The target is the protein component of ribonuclease P from Microbacteriaceae, part of the enzyme that trims the 5′ ends of precursor tRNAs. The site combines its C-terminal helix and tail with nearby loop, strand and helix residues.

Target sequence: MLARANRVTSAGDYRVTVRRGRRFVGAHTVAYVRPNPESTQVRFGFIVAKNVGSAVRRNTVRRRLKAASFEMVGSMAPGTDVVIRALPGAFDASWVTLRAEVVRAVTKGVM

Starting nanobody, numbered sequentially rather than by an antibody scheme: QVQLQESGGGLVQAGGSLRLSCAASGNISSDSIMGWYRQAPGKEREFVAAIPGTDITVYADSVKGRFTISRDNAKNTVYLQMNSLKPEDTAVYYCASENGRYWGQGTQVTVSS

This is the structural model for those sequences.
């Protein structure tokens, strides 16, 4: 489970990450990766809007994105904010596909 | 502090292979995200490949299928196996850590036609 210390929690931080971060477009997600050298943590935020589907489908996608992000937190250096936006069709992607997409985008973004 | 030392560069004919090594020393986790960049004369440094702490490896489109990144955690070393080399792969190759925190000195790879 992704801890609160590893979450982007403010609207301002979401906005700056989407606006200023490096953008990585996948088939089912867009990742925005921004260095934040003042931070002692790696933080993830998630945008799963109604264009993804029903509330149940959106919650499933959100949970999967959080799980993929949690797998990465332990290996990442502090000082990075990541926002992951789900695209339409994200619910239909397999766990293996969605996980790999997140891992690849975030890895590229911190390199 | 962390030091990254590349080796394995050289001159090779098109179609040939090289294996680059990046030995890491100092206080760096064996599952840290590490990777390779390259820079040709007059060009910006470009991403080549990276290996996170998971089983998933990441490649630039231009090298996918020809290059393989791997890691030996016992030796704290990251490798880049480069097969089917092309003249366009000619560059200085740099080992790098996450967020540009640590960089090696670079190793020259020259691919002749």
């Amino acid at each position: 489970m992704l801890a609160r210390a590893n979450r982007v929690t403010s609207a301002g931080d979401y906005r700056v990450t989407v606006r200023r971060g490096r953008r990585f477009v996948g088939a089912h997600t867009v990742a925005y990766v921004r260095p934040n050298p003042e931070s002692t943590q790696v933080r993830f935020g998630f945008i799963v809007a109604k264009n993804v589907g029903s509330a149940v489908r959106r919650n499933t996608v959100r949970r999967r994105l959080k799980a993929a992000s949690f797998e990465m937190v332990g290996s990442m250096a502090p000082g990075t904010d990541v926002v992951i936006r789900a695209l339409p069709g994200a619910f239909d992607a397999s766990w293996v596909t969605l996980r790999a997409e997140v891992v690849r985008a975030v890895t590229k973004g911190v390199m | 502090q962390v030091q990254l030392q590349e080796s394995g560069g050289g001159l090779v004919q098109a179609g040939g292979s090289l294996r680059l090594s990046c030995a890491a020393s100092g206080n760096i986790s064996s599952d840290s995200i590490m990777g390779w960049y390259r820079q040709a004369p007059g060009k910006e440094r470009e991403f080549v490949a990276a290996i996170p702490g998971t089983d998933i490896t990441v490649y630039a489109d231009s090298v996918k299928g020809r290059f393989t990144i791997s890691r030996d955690n016992a030796k704290n070393t990251v490798y880049l196996q480069m097969n089917s080399l092309k003249p366009e792969d000619t560059a200085v190759y740099y080992c790098a850590s996450e967020n540009g925190r640590y960089w090696g000195q670079g190793t020259q790879v020259t691919v002749s036609s």

All structures and outcomes here come from computational prediction and assessment of the interface, not from measurement. Substitutions are always in the nanobody, and each variant is built on and compared with the incumbent, the best design so far.

## Variant 1

Ile33→Arg replaces a CDR1 side chain lying against target Ser75, Met76, Val110 and Met111. Asn99→Ile changes a CDR3 residue hydrogen-bonded to target Thr80 and, through its backbone, Val110. The pair is predicted to impair binding severely, and no reliable pose emerges. Burying arginine among mostly nonpolar neighbours is one plausible cause.

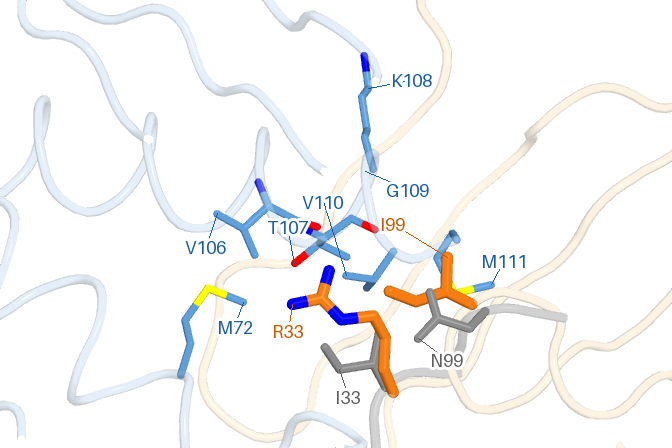
Ile33→Arg and Asn99→Ile on the earlier pose near target Val110 and Met111, with old side chains gray, new ones orange and target residues blue. Each close-up shows one of several predicted models, with close polar atoms joined by dashes; the description keeps to bonds found in a majority of the models.

## Variant 2

Asp31→Pro and Ala96→Val alter residues that only graze the target, at Gly74 and Ser75 and at Met111 respectively. Asn99→Phe removes the Thr80 hydrogen bond. This variant outperforms in silico and becomes the incumbent. Phe99 keeps the Val110 backbone bond and spreads across target Val33, Arg34, Pro35, Thr80 and Val110. Val96 packs against Met111, while Pro31 stays peripheral. Extra nonpolar burial probably helps, though no substitution is isolated.

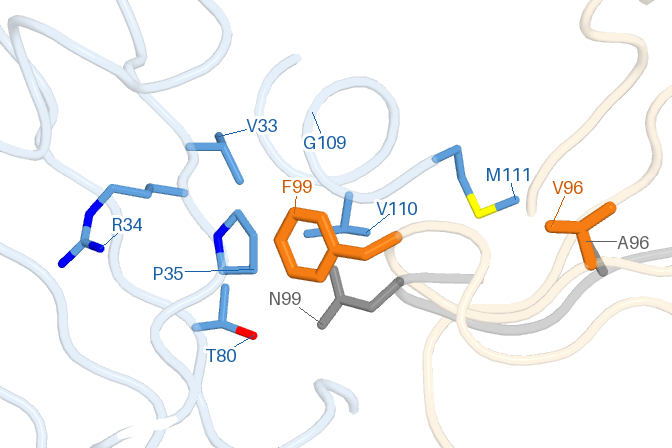
Asn99→Phe and Ala96→Val with target Val33, Pro35, Val110 and Met111.

## Variant 3

Pro31→Leu, Gly53→Ala and Ser97→Phe enlarge residues that skim target Gly74 to Met76, Ser75, and Val110 and Met111, respectively. Predicted binding weakens sharply. Leu31 gains a backbone bond to Ser75, but Phe97 finds no stable partner, and binder Glu98 loses its Met76 contact and Ala77 hydrogen bond. The added bulk may unsettle CDR3.

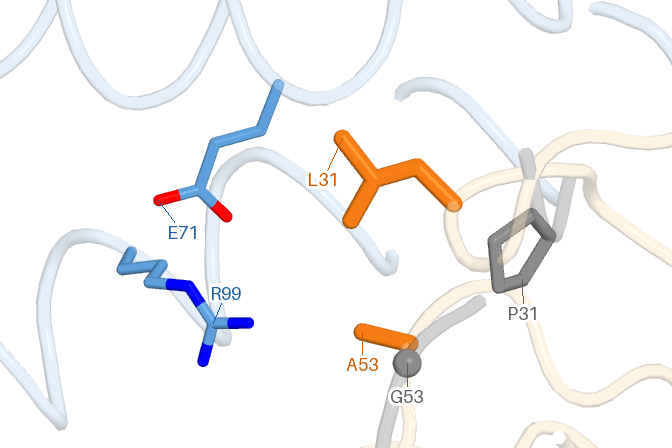
Pro31→Leu and Gly53→Ala, with the old binder overlaid on the new pose beside target Glu71 and Arg99.

## Variant 4

Pro52→His, Ile56→Val and Val58→Tyr all change CDR2 where it meets the target's C-terminal helix. Pro52 touches Thr107, Ile56 touches Ala100 and Val103, and Val58 touches Arg104, Thr107 and Lys108. The variant underperforms badly in silico, with no dependable pose. Two new rings may not fit against the helix.

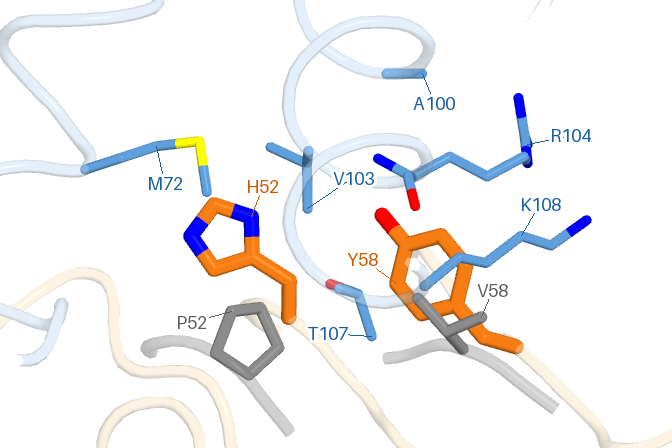
Val58→Tyr and Pro52→His near target Arg104, Thr107 and Lys108.

## Variant 5

Pro31→Asn changes the edge of the interface, and Val96→Ala shortens a contact with target Met111. Glu98→Gly deletes a side chain that rests on target Met76, Ala77 and Val110 and hydrogen-bonds to Ala77's backbone. Together they are predicted to weaken binding greatly. All three new residues merely brush the target, suggesting that packing is lost without compensation.

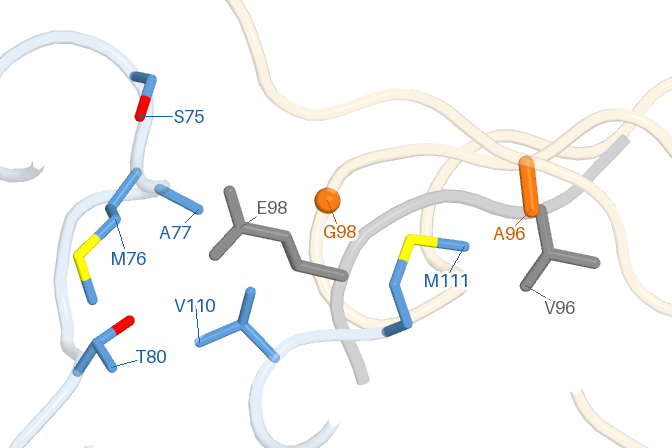
Glu98→Gly and Val96→Ala near target Met76, Ala77, Val110 and Met111.

## Variant 6

Ser30→Arg, Gly35→Ser and Arg101→Ile affect marginal contacts with target Gly74, Met111, and Pro35 and Ala77 to Gly79, respectively. The modelled result is a large impairment of binding. None of the new residues holds a contact, the pose shifts, and binder Ile33 loses target Ser75, Met76 and Val110. These positions may support the loops' shape.

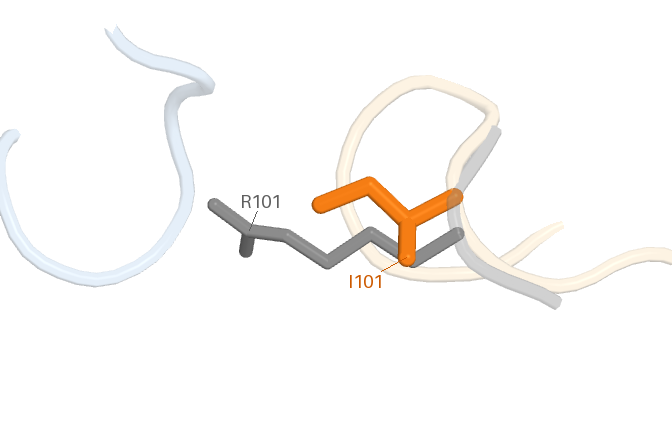
Arg101→Ile, with the old binder overlaid on the new pose and no target residue close enough to draw.

## Variant 7

Met34→Phe changes a CDR1 residue in slight contact with target Met111, and Pro52→Glu replaces packing against target Thr107. The pair falls far behind the incumbent in silico and yields no credible pose. Position 34 usually points into a nanobody's core, so phenylalanine could distort the loop, while Glu52 could be costly to bury.

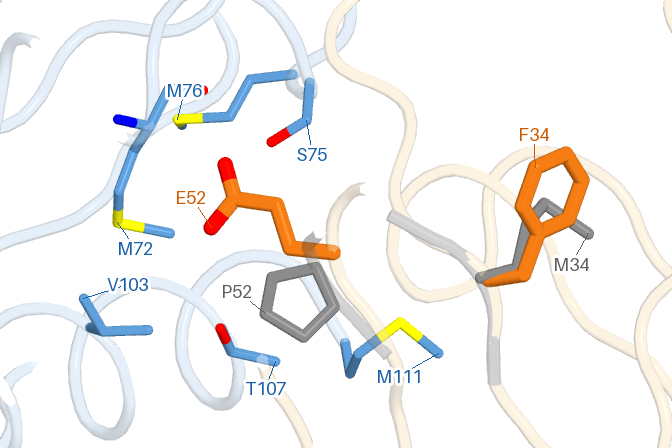
Pro52→Glu and Met34→Phe on the earlier pose near target Thr107 and Met111.

## Variant 8

Val96→Met lengthens a side chain touching target Met111, and Glu98→Tyr replaces the residue bonded to target Ala77. Binding is predicted to weaken substantially. Met96 retains Met111, but Tyr98 packs only against Ser75. Binder Ile33 loses target Met76 and Val110, and Phe99 loses target Val33, so the disturbance appears to spread to neighbouring contacts.

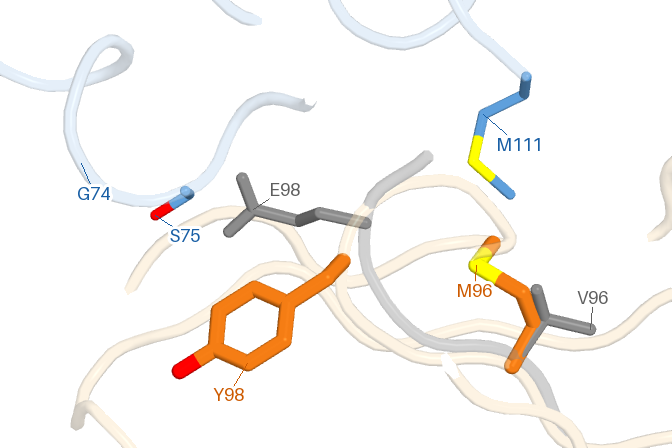
Glu98→Tyr and Val96→Met, with the old binder overlaid on the new pose near target Ser75 and Met111.

## Variant 9

Pro52→Ala and Ile56→Leu change the contacts with target Thr107 and with Ala100 and Val103. Gly100→Arg adds a side chain at a CDR3 position with no stable contact. The set is predicted to improve binding and becomes the incumbent. Arg100 packs against target Met111 and hydrogen-bonds to its backbone, despite the like charge of target Arg22 nearby. Ala52 and Leu56 touch only lightly, and binder Asp55 loses its salt bridge to target Arg99. The added hold on the tail may outweigh these losses.

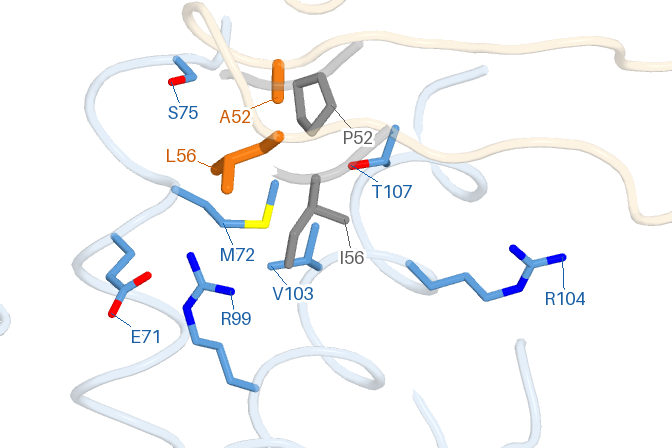
Ile56→Leu and Pro52→Ala near target Glu71, Met72, Val103 and Thr107.

## Variant 10

Ser30→Gln alters a residue with no lasting contact. Ala50→Glu changes one packed against target Met111, and Tyr59→His one whose backbone bonds to target Arg104. Predicted binding is much weaker, with no trustworthy pose. A carboxylate crowded against methionine is a reasonable suspect.

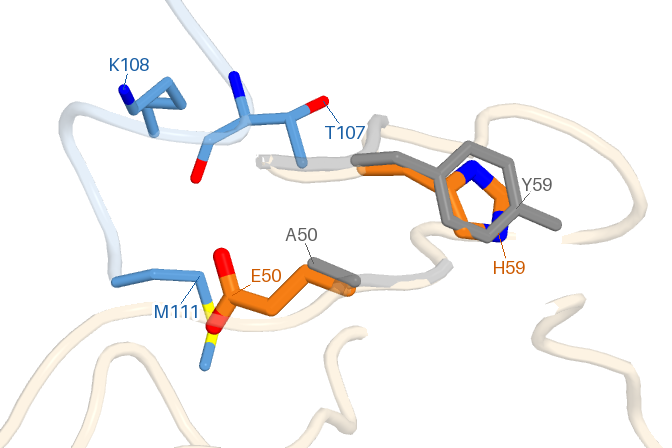
Ala50→Glu and Tyr59→His on the earlier pose near target Thr107, Lys108 and Met111.

## Variant 11

Pro31→Phe enlarges a residue skimming target Ser75 to Ala77, and Phe99→Met replaces the ring covering the patch around target Pro35. The variant underperforms in silico. Met99 keeps Pro35 and Val110 but loses Val33, Arg34 and Thr80. Binder Phe31 gains a backbone bond to target Ser75, and Asp61 a salt bridge to target Arg104, apparently too little to offset the lost coverage.

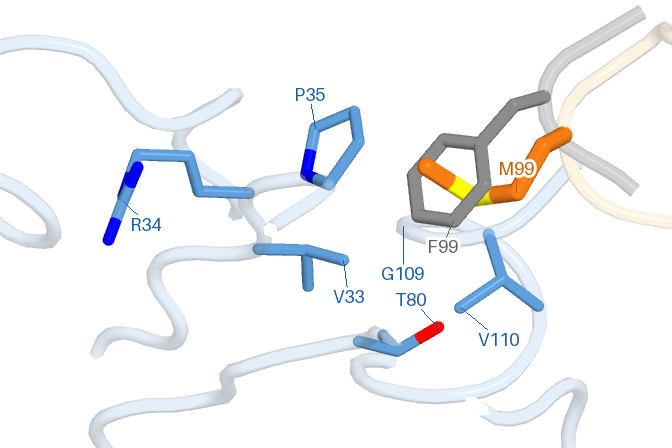
Phe99→Met beside target Val33, Pro35, Thr80 and Val110.

## Variant 12

Ser32→Thr and Leu56→Ile modify light contacts with target Ser75 and Ala77 and with Glu71, Arg99 and Val103. Phe99→Tyr adds a hydroxyl to the ring by target Pro35. The combination is predicted to impair binding heavily. Tyr99 hydrogen-bonds to Thr80 but gives up Val33 and Arg34. Ile56 meets target Met72, while binder Ile33 loses Met76. These modest changes do not fully explain so large a drop.

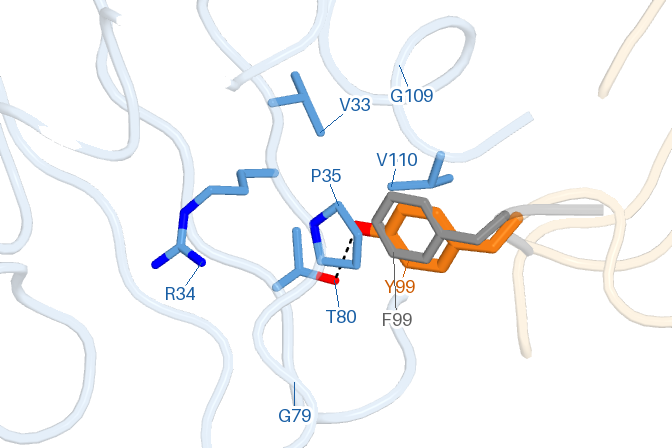
Phe99→Tyr beside target Val33, Arg34, Pro35 and Thr80.

## Variant 13

Ser32→Tyr enlarges a residue grazing target Ser75 and Ala77. Glu98→Gly removes the Ala77 hydrogen bond, and Phe99→Leu the ring by target Pro35. This set is predicted to weaken binding. Tyr32 gains target Met76, Ala77 and Pro78, but Gly98 makes little contact, and Leu99 packs only against Ala77, losing the Val110 backbone bond. New CDR1 packing seems unable to compensate for a loosened CDR3.

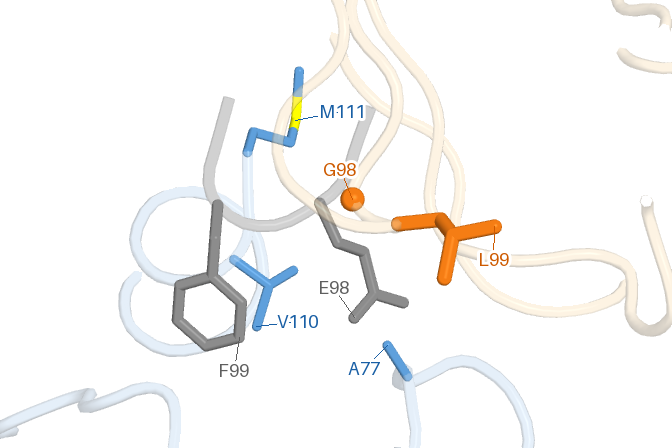
Phe99→Leu and Glu98→Gly, with the old binder overlaid on the new pose near target Ala77, Val110 and Met111.

## Variant 14

Val58→Tyr enlarges the residue against target Arg104, Thr107 and Lys108. Glu98→Lys reverses the charge beside target Met76, Ala77 and Val110. In silico the pair underperforms by a wide margin, without a convincing pose. Both Tyr58 variants behave this way, hinting at crowding, although neither tests it alone.

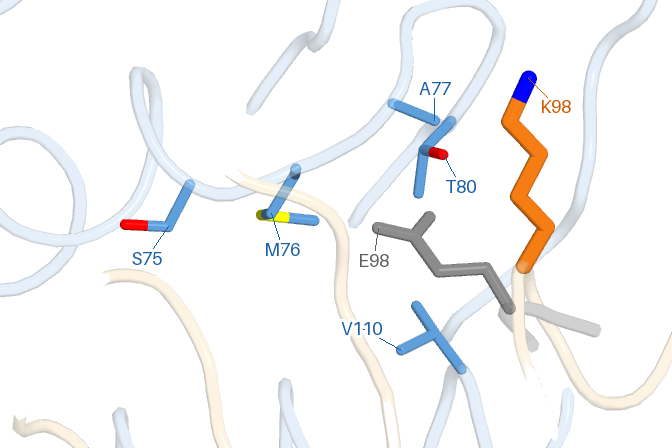
Glu98→Lys on the earlier pose near target Met76, Ala77 and Val110.

## Variant 15

Ile33→Tyr replaces a side chain now nestled among target Met76, Thr107, Val110 and Met111, and Glu98→Phe changes the residue bonded to target Ala77. Binding is predicted to be strongly impaired, and the pose is again unresolved. Like arginine, tyrosine may be too large for position 33.

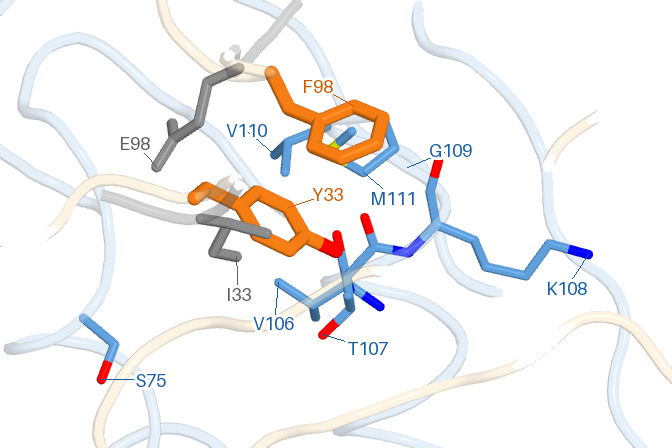
Ile33→Tyr and Glu98→Phe on the earlier pose near target Thr107, Val110 and Met111.

## Variant 16

Val58→Ser shrinks the residue against target Arg104, Thr107 and Lys108, and Glu98→Arg replaces the one against target Met76, Ala77 and Val110. The pair is predicted to strengthen binding and is carried forward. Ser58 keeps Arg104 and hydrogen-bonds to Thr107, while Arg98 forms a backbone bond with Val110. Binder Pro31, Ala50 and Leu56 gain packing on target Met76, Thr107 and Met72, respectively, although Ile33 loses Ser75 and Met76 and Tyr37 loses its Met111 hydrogen bond. A slight reseating may explain the gain; positive charge alone seems insufficient, given the Lys98 variant.

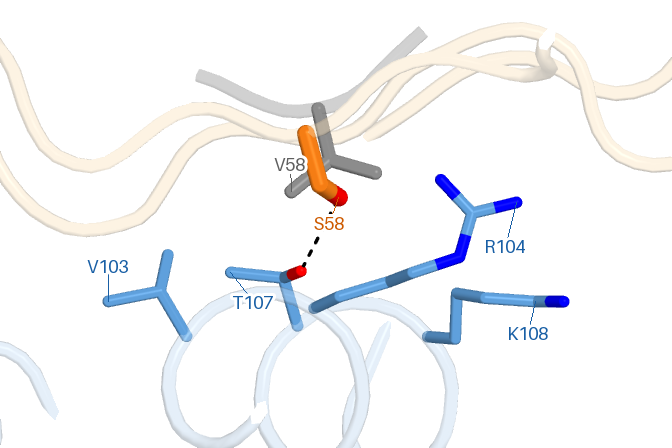
Val58→Ser beside target Val103, Arg104, Thr107 and Lys108.

## What the predictions favor

The best design combines variants 2, 9 and 16. It far outperforms the start in silico, and its interface is confidently modelled.

Final sequence: QVQLQESGGGLVQAGGSLRLSCAASGNISSPSIMGWYRQAPGKEREFVAAIAGTDLTSYADSVKGRFTISRDNAKNTVYLQMNSLKPEDTAVYYCVSRFRRYWGQGTQVTVSS

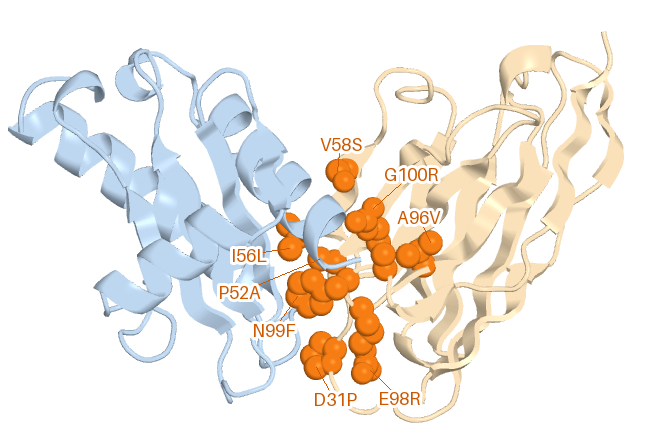
The final complex, with the target pale blue, the binder pale orange and side chains differing from the start as orange spheres.

The predictions favor enclosing the target's Val110 and Met111 tail with hydrophobic side chains, supplied by binder Ile33, Tyr37, Phe47 and Val96. Binder Arg98, Phe99 and Arg100 add backbone hydrogen bonds to the tail. Phenylalanine at 99 covers the target's Pro35 patch more broadly than methionine, tyrosine or leucine.

Along the target helix, the predictions favor small binder residues: alanine at 50 and 52, and serine at 58 to bond with Thr107. Binder Leu56 provides nonpolar contact with target Met72 and Val103, and Pro31 with target Ser75 and Met76.

Because every variant changes several residues, the cautions are inferences. The predictions disfavor bulky or charged residues at binder positions 33, 50 and 52, tyrosine at 58, glycine or aromatics at 98, and gaining a hydrogen bond or salt bridge at the expense of Phe99's packing.